The target was a bacteriocin from Erysipelotrichaceae.

Target sequence: MKKIFLGLLCILMMCGCTGKGKIEYASIDHVFEKMDHKDTFLLLISKESCIHCKALKEMLEDTLKKQDVVLYTVQLDESSEEATQKDKDRLRERFEDADLTPHVFYIEKGEVKDDLLGYQENHPEYFWDWVNNLPKSS

Starting minibinder sequence: QTEEEKAFLRMFQNGSFELYKIRLRRKAKKDPSYARRVIEYLEKNPGISEEFYLLAKEIAESQ

Co-folded model of the target and the binder:
């Protein structure tokens, strides 16, 4: 009980830091490096041509600064169909269904633990419900 | 509620049908009982999604 109460107090004392949420673009190599180092993080796989990816990012522009969430983002290379397929093939080595977008993965200590496929533009609360029910890292 | 049942609810709520039908077909290919488990869930919880119910029945019948 004291551990839970102390954890809640620490969260409240960090309210001034809740505006640190952001999208952090990263390469596939950087994401794999973070996994190899046993990092815990959220990953979005997206494409510029993906209309639901754009809707998700627009919603996040309005909401992320009020959150304590960093969303690492890989945007697939759409310079050619071959480049896109190469990125998808690399990502599918570690991420099931990484070819389907938008796709958010929760990585805990270098291992994929959960994922959220798709985005319902009329229900942004579904995204935040999923994020808020993830295990708290501490 | 099991982790699989939570995943089913996310499929019904968060996904476009076009996107999640691909995932459903892939999971059913790897696990032949998956489509039947989706059917059982939707029969216990009627009215959630006719689209996914019909798709899961189609997949189960094709296996």
């Amino acid at each position: 009980m004291k551990k839970i109460f102390l954890g809640l107090l620490c969260i409240l004392m960090m309210c001034g830091c809740t505006g640190k949420g952001k999208i952090e673009y990263a390469s596939i190599d950087h994401v794999f490096e973070k996994m190899d180092h046993k990092d815990t993080f959220l990953l979005l796989i997206s494409k510029e041509s993906c209309i639901h990816c754009k809707a998700l990012k627009e919603m996040l522009e309005d909401t992320l600064k009020k959150q304590d969430v960093v969303l690492y983002t890989v945007q697939l290379d759409e310079s050619s169909e071959e480049a896109t397929q190469k990125d998808k093939d690399r990502l599918r080595e570690r991420f099931e269904d990484a070819d389907l977008t938008p796709h958010v993965f929760y990585i805990e200590k270098g291992e994929v633990k959960d994922d959220l496929l798709g985005y319902q533009e009329n229900h942004p609360e579904y995204f935040w419900d999923w994020v808020n029910n993830l295990p708290k890292s501490s | 509620q099991t982790e699989e049942e939570k995943a089913f609810l996310r499929m019904f709520q968060n996904g476009s049908f076009e996107l999640y039908k691909i995932r459903l077909r892939r999971k059913a290919k790897k696990d032949p009982s998956y489509a039947r488990r989706v059917i059982e869930y939707l029969e216990k919880n009627p009215g959630i999604s006719e689209e996914f119910y019909l798709l899961a029945k189609e997949i189960a019948e094709s296996q």

All structures and outcomes here were computed, and none was measured in an assay.

Step 1 mutated the binder's Asn14 to Asp in helix 1 and Leu19 to Phe in helix 2. The call was that predicted binding fell sharply. Asn14 had rested on target Leu116 and hydrogen-bonded to the backbone of Leu117 and Gly118, while Leu19 had lain against target Leu100 and Leu117. The variant could not be placed reliably. Asp lacks the amide's hydrogen-bond donor and Phe needs more room, so either could have been responsible.

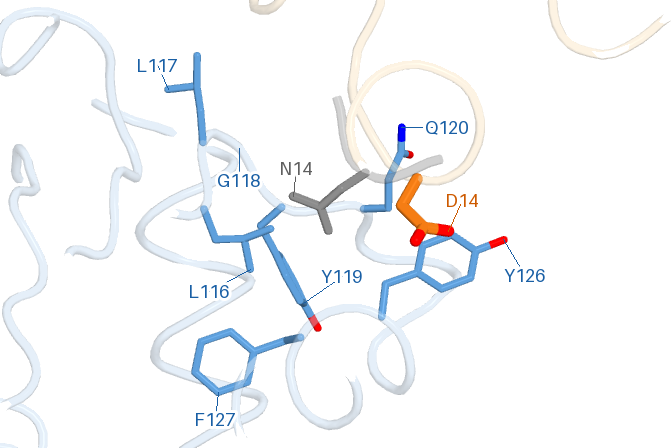
Asn14 to Asp is overlaid on the earlier pose, with the old side chain gray, the new one orange and target residues, including Leu116 to Gln120, blue. These views use one predicted model apiece and draw its polar contacts as dashes; a bond that most other predictions lack is treated as absent in the text.

Step 2 introduced Arg10 to Val in helix 1 and Lys27 to Tyr in helix 2, and was predicted to lower binding greatly. Arg10 had formed a salt bridge with target Asp114 and leaned on Trp130, whereas Lys27 had only grazed target Glu96. No dependable pose emerged. Val has neither the reach nor the charge of Arg, making it the likelier cause.

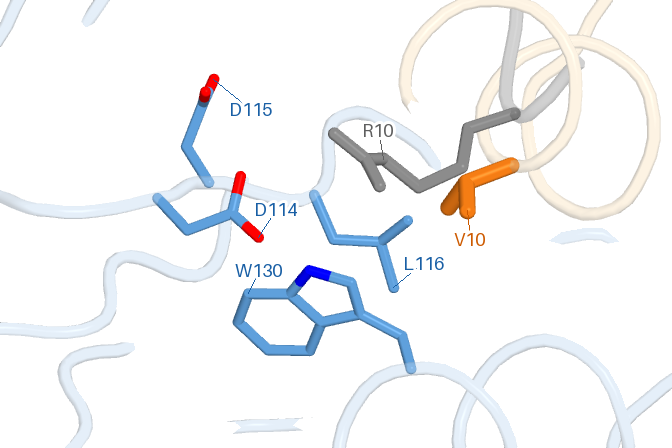
Arg10 to Val is overlaid on the earlier pose near target Asp114 and Trp130.

In step 3, Gln13 to Arg in helix 1 and Ile22 to Lys in helix 2 made the design bind about the same in the prediction. Position 13 still touched target Tyr126, though its backbone hydrogen bond to Gln120 disappeared, and position 22 still touched target Leu100. The long carbon stems of Arg and Lys probably stood in for the old side chains. The starting design remained the template, the best so far.

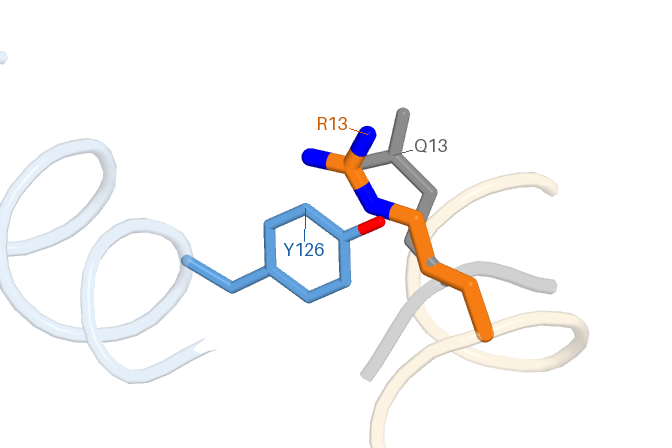
Gln13 to Arg is shown beside target Tyr126.

For step 4, Arg23 to Val and Arg26 to Pro in helix 2, the computed call was that binding went far down. Arg23 had paired with target Asp97 and Asp115, hydrogen-bonded to His103 and touched Leu117. Arg26 had paired with target Asp97 and Asp99, despite the nearby positive Arg92. Neither replacement held a lasting contact, and the binder sat differently. Besides the lost charges, proline may have distorted the helix.

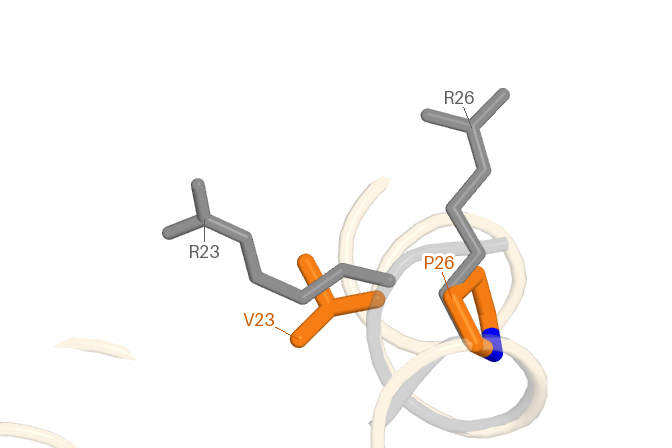
Arg23 to Val and Arg26 to Pro are shown with the old binder overlaid on the new pose, and no target residue near enough to draw.

Introducing Arg23 to Ala and Arg26 to Trp in step 5 greatly lowered modelled binding. The same salt bridges to the target's aspartates were given up, and the binder found no convincing position. Since this happened without proline, removing both arginines seemed costly in itself, although the bulk of Trp could have contributed.

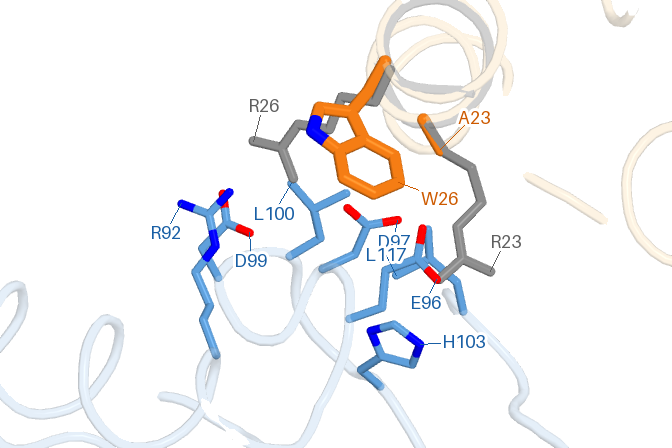
Arg23 to Ala and Arg26 to Trp are overlaid on the earlier pose near target Asp97, Asp99 and His103.

Step 6, Leu19 to Asp with Arg23 to Tyr, gave a design expected to bind far worse. Its placement was too uncertain for contacts to be read. Asp put a negative charge where Leu had met target Leu100 and Leu117, and Tyr removed a positive one facing target Asp97 and Asp115. That combined shift may have suited the acidic surface poorly.

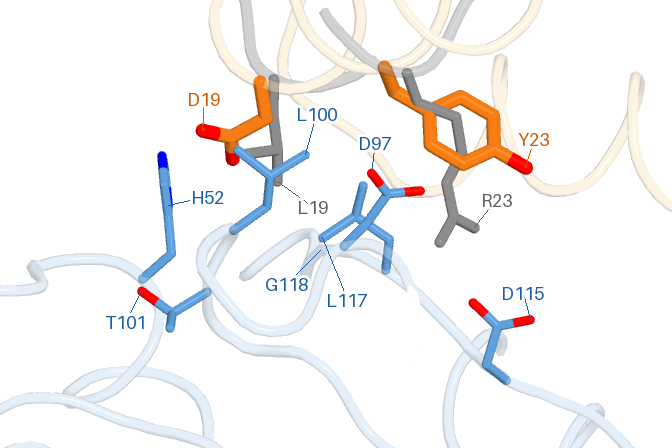
Leu19 to Asp and Arg23 to Tyr are shown with target Asp97, Leu100, Asp115 and Leu117.

Step 7 paired Asn14 to Gln with Arg23 to Leu, and the call was a steep drop in predicted binding. Gln14 stayed against target Leu116 but lost the hydrogen bonds to the Leu117 and Gly118 backbone, perhaps because its extra carbon displaced the amide. Leu23 touched target Asp97 and Leu117 without Arg's polar bonds. Both sites thus kept packing and lost polar contacts.

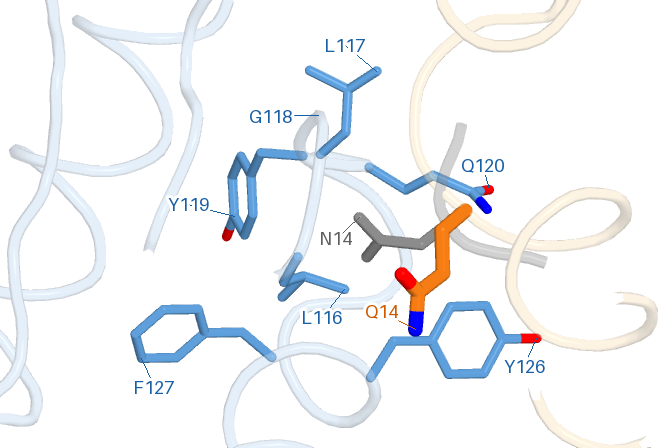
Asn14 to Gln is shown along target Leu116 to Gln120.

Introducing Tyr20 to Ser and Arg26 to Tyr, both in helix 2, in step 8 was predicted to weaken binding severely. Tyr20 had lain on target Leu117 and hydrogen-bonded to its backbone, a distance Ser probably could not span. Tyr26 could not replace the salt bridges to target Asp97 and Asp99. No trustworthy pose resulted, and the two effects could not be separated.

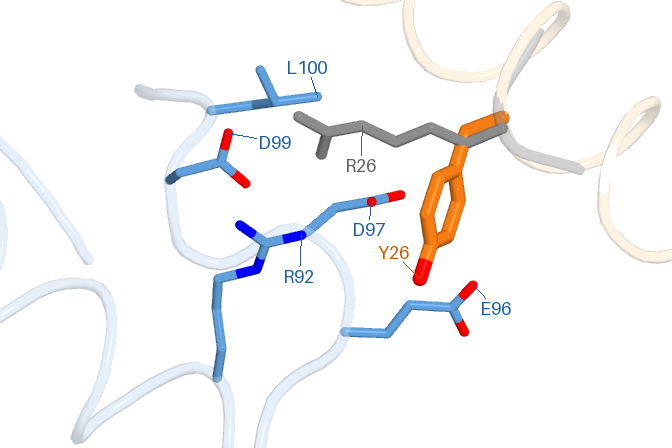
Arg26 to Tyr is overlaid on the earlier pose near target Arg92, Asp97 and Asp99.

In step 9, Arg10 to His and Leu19 to Phe made the modelled design bind far worse. It had no settled position on the target. His is shorter than Arg and mostly neutral, so it was probably a poor partner for target Asp114. Phe19 had now appeared in two large losses, which suggested crowding near target Leu100 and Leu117, though it was never tested alone.

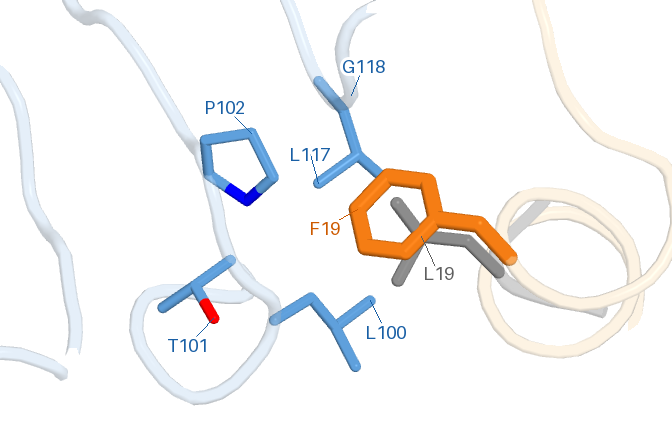
Leu19 to Phe is overlaid on the earlier pose near target Leu100, Thr101 and Leu117.

For Gln13 to Gly with Leu19 to Met, step 10, the call was that computed binding fell a long way. The complex was again poorly defined. Gly removed the side chain that had met target Tyr126 and may have loosened helix 1, while the longer Met may have fitted badly between target Leu100 and Leu117.

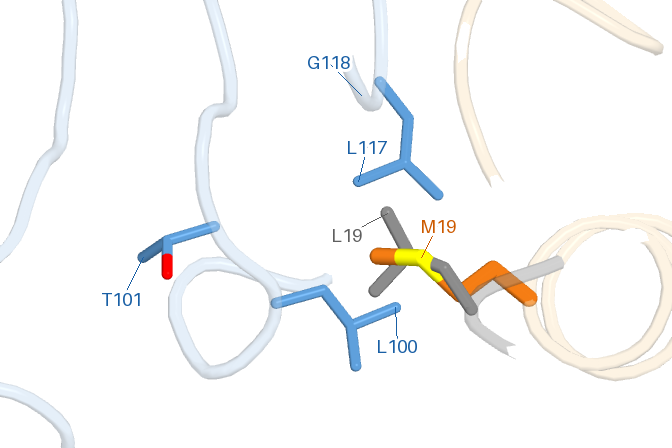
Leu19 to Met is shown with target Leu100, Thr101, Leu117 and Gly118.

Step 11 introduced Gly15 to Ala, in the loop between helices 1 and 2, with Arg23 to Tyr, and was predicted to raise binding. Ala15 kept the backbone hydrogen bond to target Gln120. Tyr23 lay against target Asp97 and Leu117, giving up Arg's salt bridges and its bond to His103. Binder Arg10 gained contact with target Leu116, while binder Asn14 and Tyr20 lost their hydrogen bonds to the target backbone around Leu117.

These contacts did not readily explain the gain. Ala may have stiffened the loop, and the ring may have covered the surface better than Val, Ala or Leu at position 23. The result also pointed to Asp19 as a liability in step 6. Both mutations entered the template.

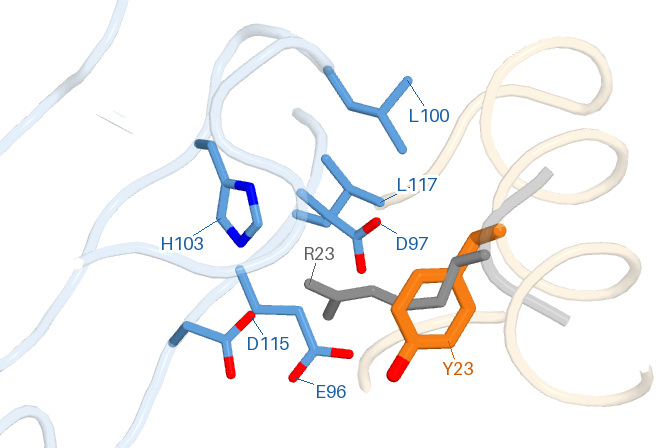
Arg23 to Tyr is shown with target Asp97, His103, Asp115 and Leu117.

In step 12, Arg10 to Gln and Ile22 to His left a design predicted to bind far worse than the new template. It could not be positioned with any certainty. Arg10 had lain across target Leu116 and Trp130 while pairing with Asp114, a salt bridge neutral Gln cannot make. His may also have been a poor substitute for Ile against target Leu100.

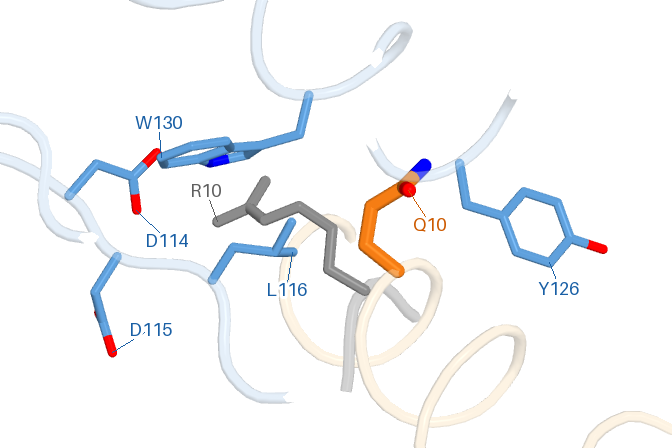
Arg10 to Gln is overlaid on the earlier pose near target Asp114, Leu116 and Trp130.

The call for step 13, Met11 to Val and Gln13 to Met in helix 1, was that modelled binding went far down. Met11 had reached target Leu117, but Val11 made no persistent contact. Met13 touched target Tyr126 as Gln had. The short, branched Val, which also favors helices less, was therefore the more plausible cause.

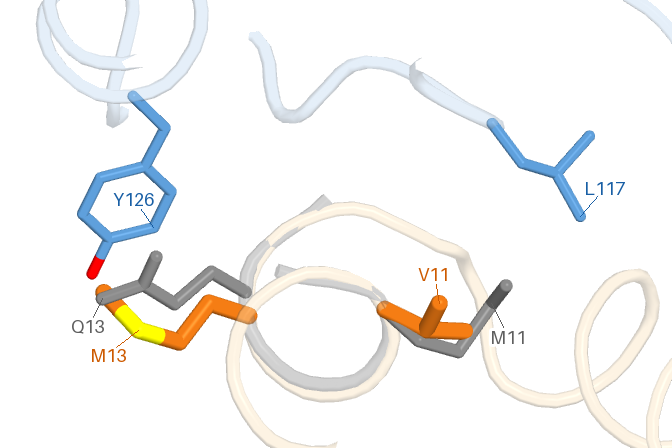
Met11 to Val and Gln13 to Met are shown with target Leu117 and Tyr126.

Introducing Asn14 to Leu and Ile22 to Leu in step 14 lowered predicted binding greatly. Leu14 kept the contact with target Leu116 and the main-chain hydrogen bond with Tyr119, and added contacts with Gly118 and Tyr126. Leu22 still met target Leu100, now joined by binder Tyr23, and binder Arg26 no longer sat close to target Arg92. These seemingly helpful changes did not explain the loss, though a polar side chain at 14 may have been better suited to lying along the target's backbone.

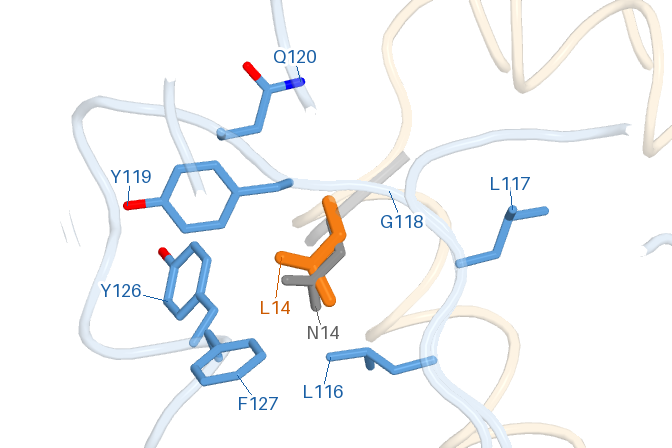
Asn14 to Leu is shown with target Leu116, Gly118, Tyr119 and Tyr126.

Step 15 changed the binder's loop with Ala15 to Arg and Ser16 to Phe, making the design bind far worse by prediction. Ala15 had made a backbone hydrogen bond to target Gln120, and Ser16 had only brushed target His52 and Gln120. No reliable pose remained, possibly because the turn could not accommodate such large side chains.

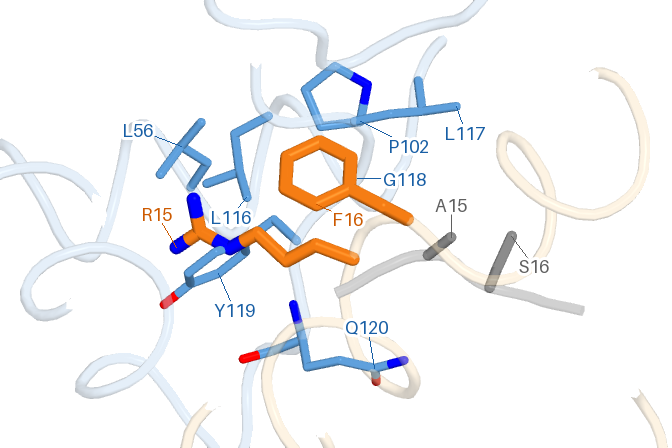
Ala15 to Arg and Ser16 to Phe are overlaid on the earlier pose near target Pro102 and Leu116 to Gln120.

For step 16, Leu19 to Asn and Lys27 to Arg, the call was that predicted binding went up. Asn19 gave up contact with target Leu117 but stayed on Leu100 and gained a hydrogen bond to the Thr101 backbone. Where Lys27 had held no stable contact, Arg27 lay against target Glu96 and formed salt bridges with Glu96 and Asp97. Binder Asn14 also gained contact with target Gly118 and a backbone hydrogen bond to Gln120, and binder Ala15 made a main-chain bond with target Leu117.

A small neutral amide apparently suited the backbone near position 19, and Arg's broad charged tip the acidic loop, but neither could be credited alone. Both mutations joined the template.

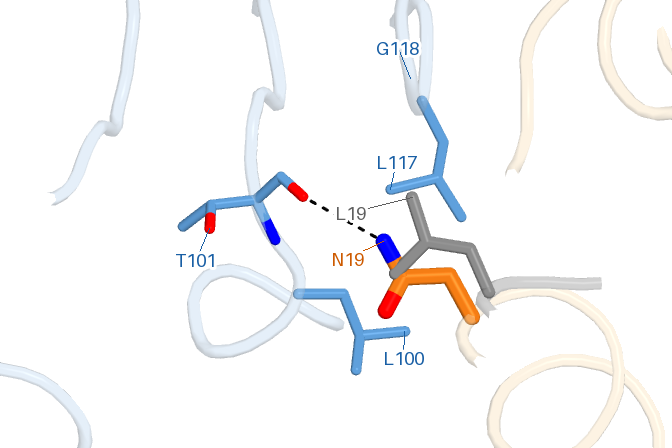
Leu19 to Asn is shown with target Leu100, Thr101, Leu117 and Gly118.

Introducing Gln13 to Arg and, in helix 4, Ser62 to Ala in step 17 left expected binding essentially intact. Arg13 touched target Tyr126 as Gln had, echoing step 3, and position 62 had no regular contact with the target in either form. Neither mutation was carried forward.

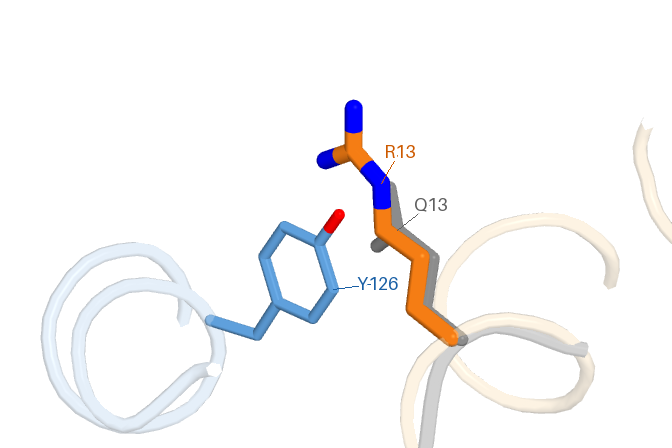
Gln13 to Arg is shown next to target Tyr126.

In step 18, Glu3 to Ala in helix 1 and Tyr20 to Ser made the design bind worse in the prediction. Neither position held a steady contact before or after, yet binder Asn14 lost its backbone hydrogen bond to target Gln120, and binder Tyr23 came away from target Asp97. The effect seemed indirect, perhaps because Tyr20 had helped brace the binder's fold. The template was kept.

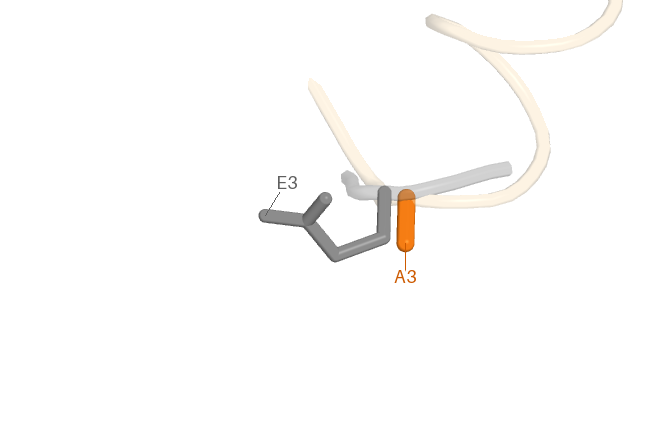
Glu3 to Ala is shown with no target residue near enough to draw.

The best design was the template from step 16, carrying Gly15 to Ala, Leu19 to Asn, Arg23 to Tyr and Lys27 to Arg. It was predicted to bind far better than the starting design, with a confidently modelled interface.

Final sequence: QTEEEKAFLRMFQNASFENYKIYLRRRAKKDPSYARRVIEYLEKNPGISEEFYLLAKEIAESQ

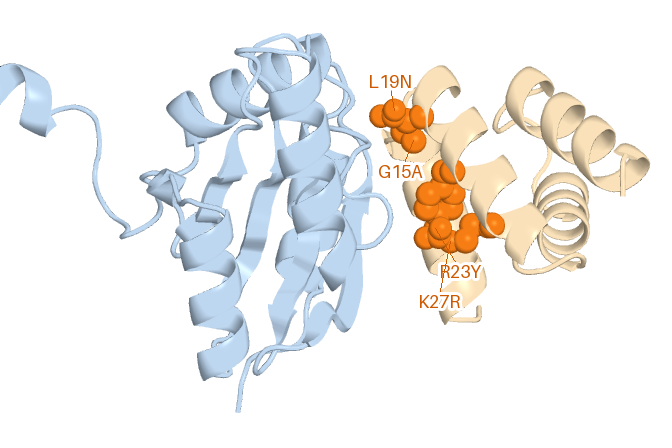
The whole final complex is shown with the target pale blue, the binder pale orange and the side chains that differ from the start as orange spheres.

Overall, the predictions favored a binder that followed the target's backbone from Leu116 to Gln120 and brought positive charge to its acidic loop. On the first surface, they favored Arg at binder position 10, reaching target Asp114 across Leu116 and Trp130, with Asn at 14 and a small Ala at 15 making backbone hydrogen bonds. Position 13 accepted Gln or Arg against target Tyr126. On the second, binder Arg26, Arg27 and Lys30 met the charges of target Glu96, Asp97 and Asp99. In between, the favored side chains were a compact neutral amide at 19 for the target's Thr101 backbone, Ile or the stem of Lys at 22 for target Leu100, and Tyr at 23 over target Asp97 and Leu117.

The predictions disfavored designs that replaced binder Arg10, Asn14 or Arg26, shortened Met11 or Tyr20, put Phe, Met or Asp at 19, or loaded the loop at 15 and 16 with large side chains. Because every mutation came with a partner, each of these preferences remained an inference from paired changes.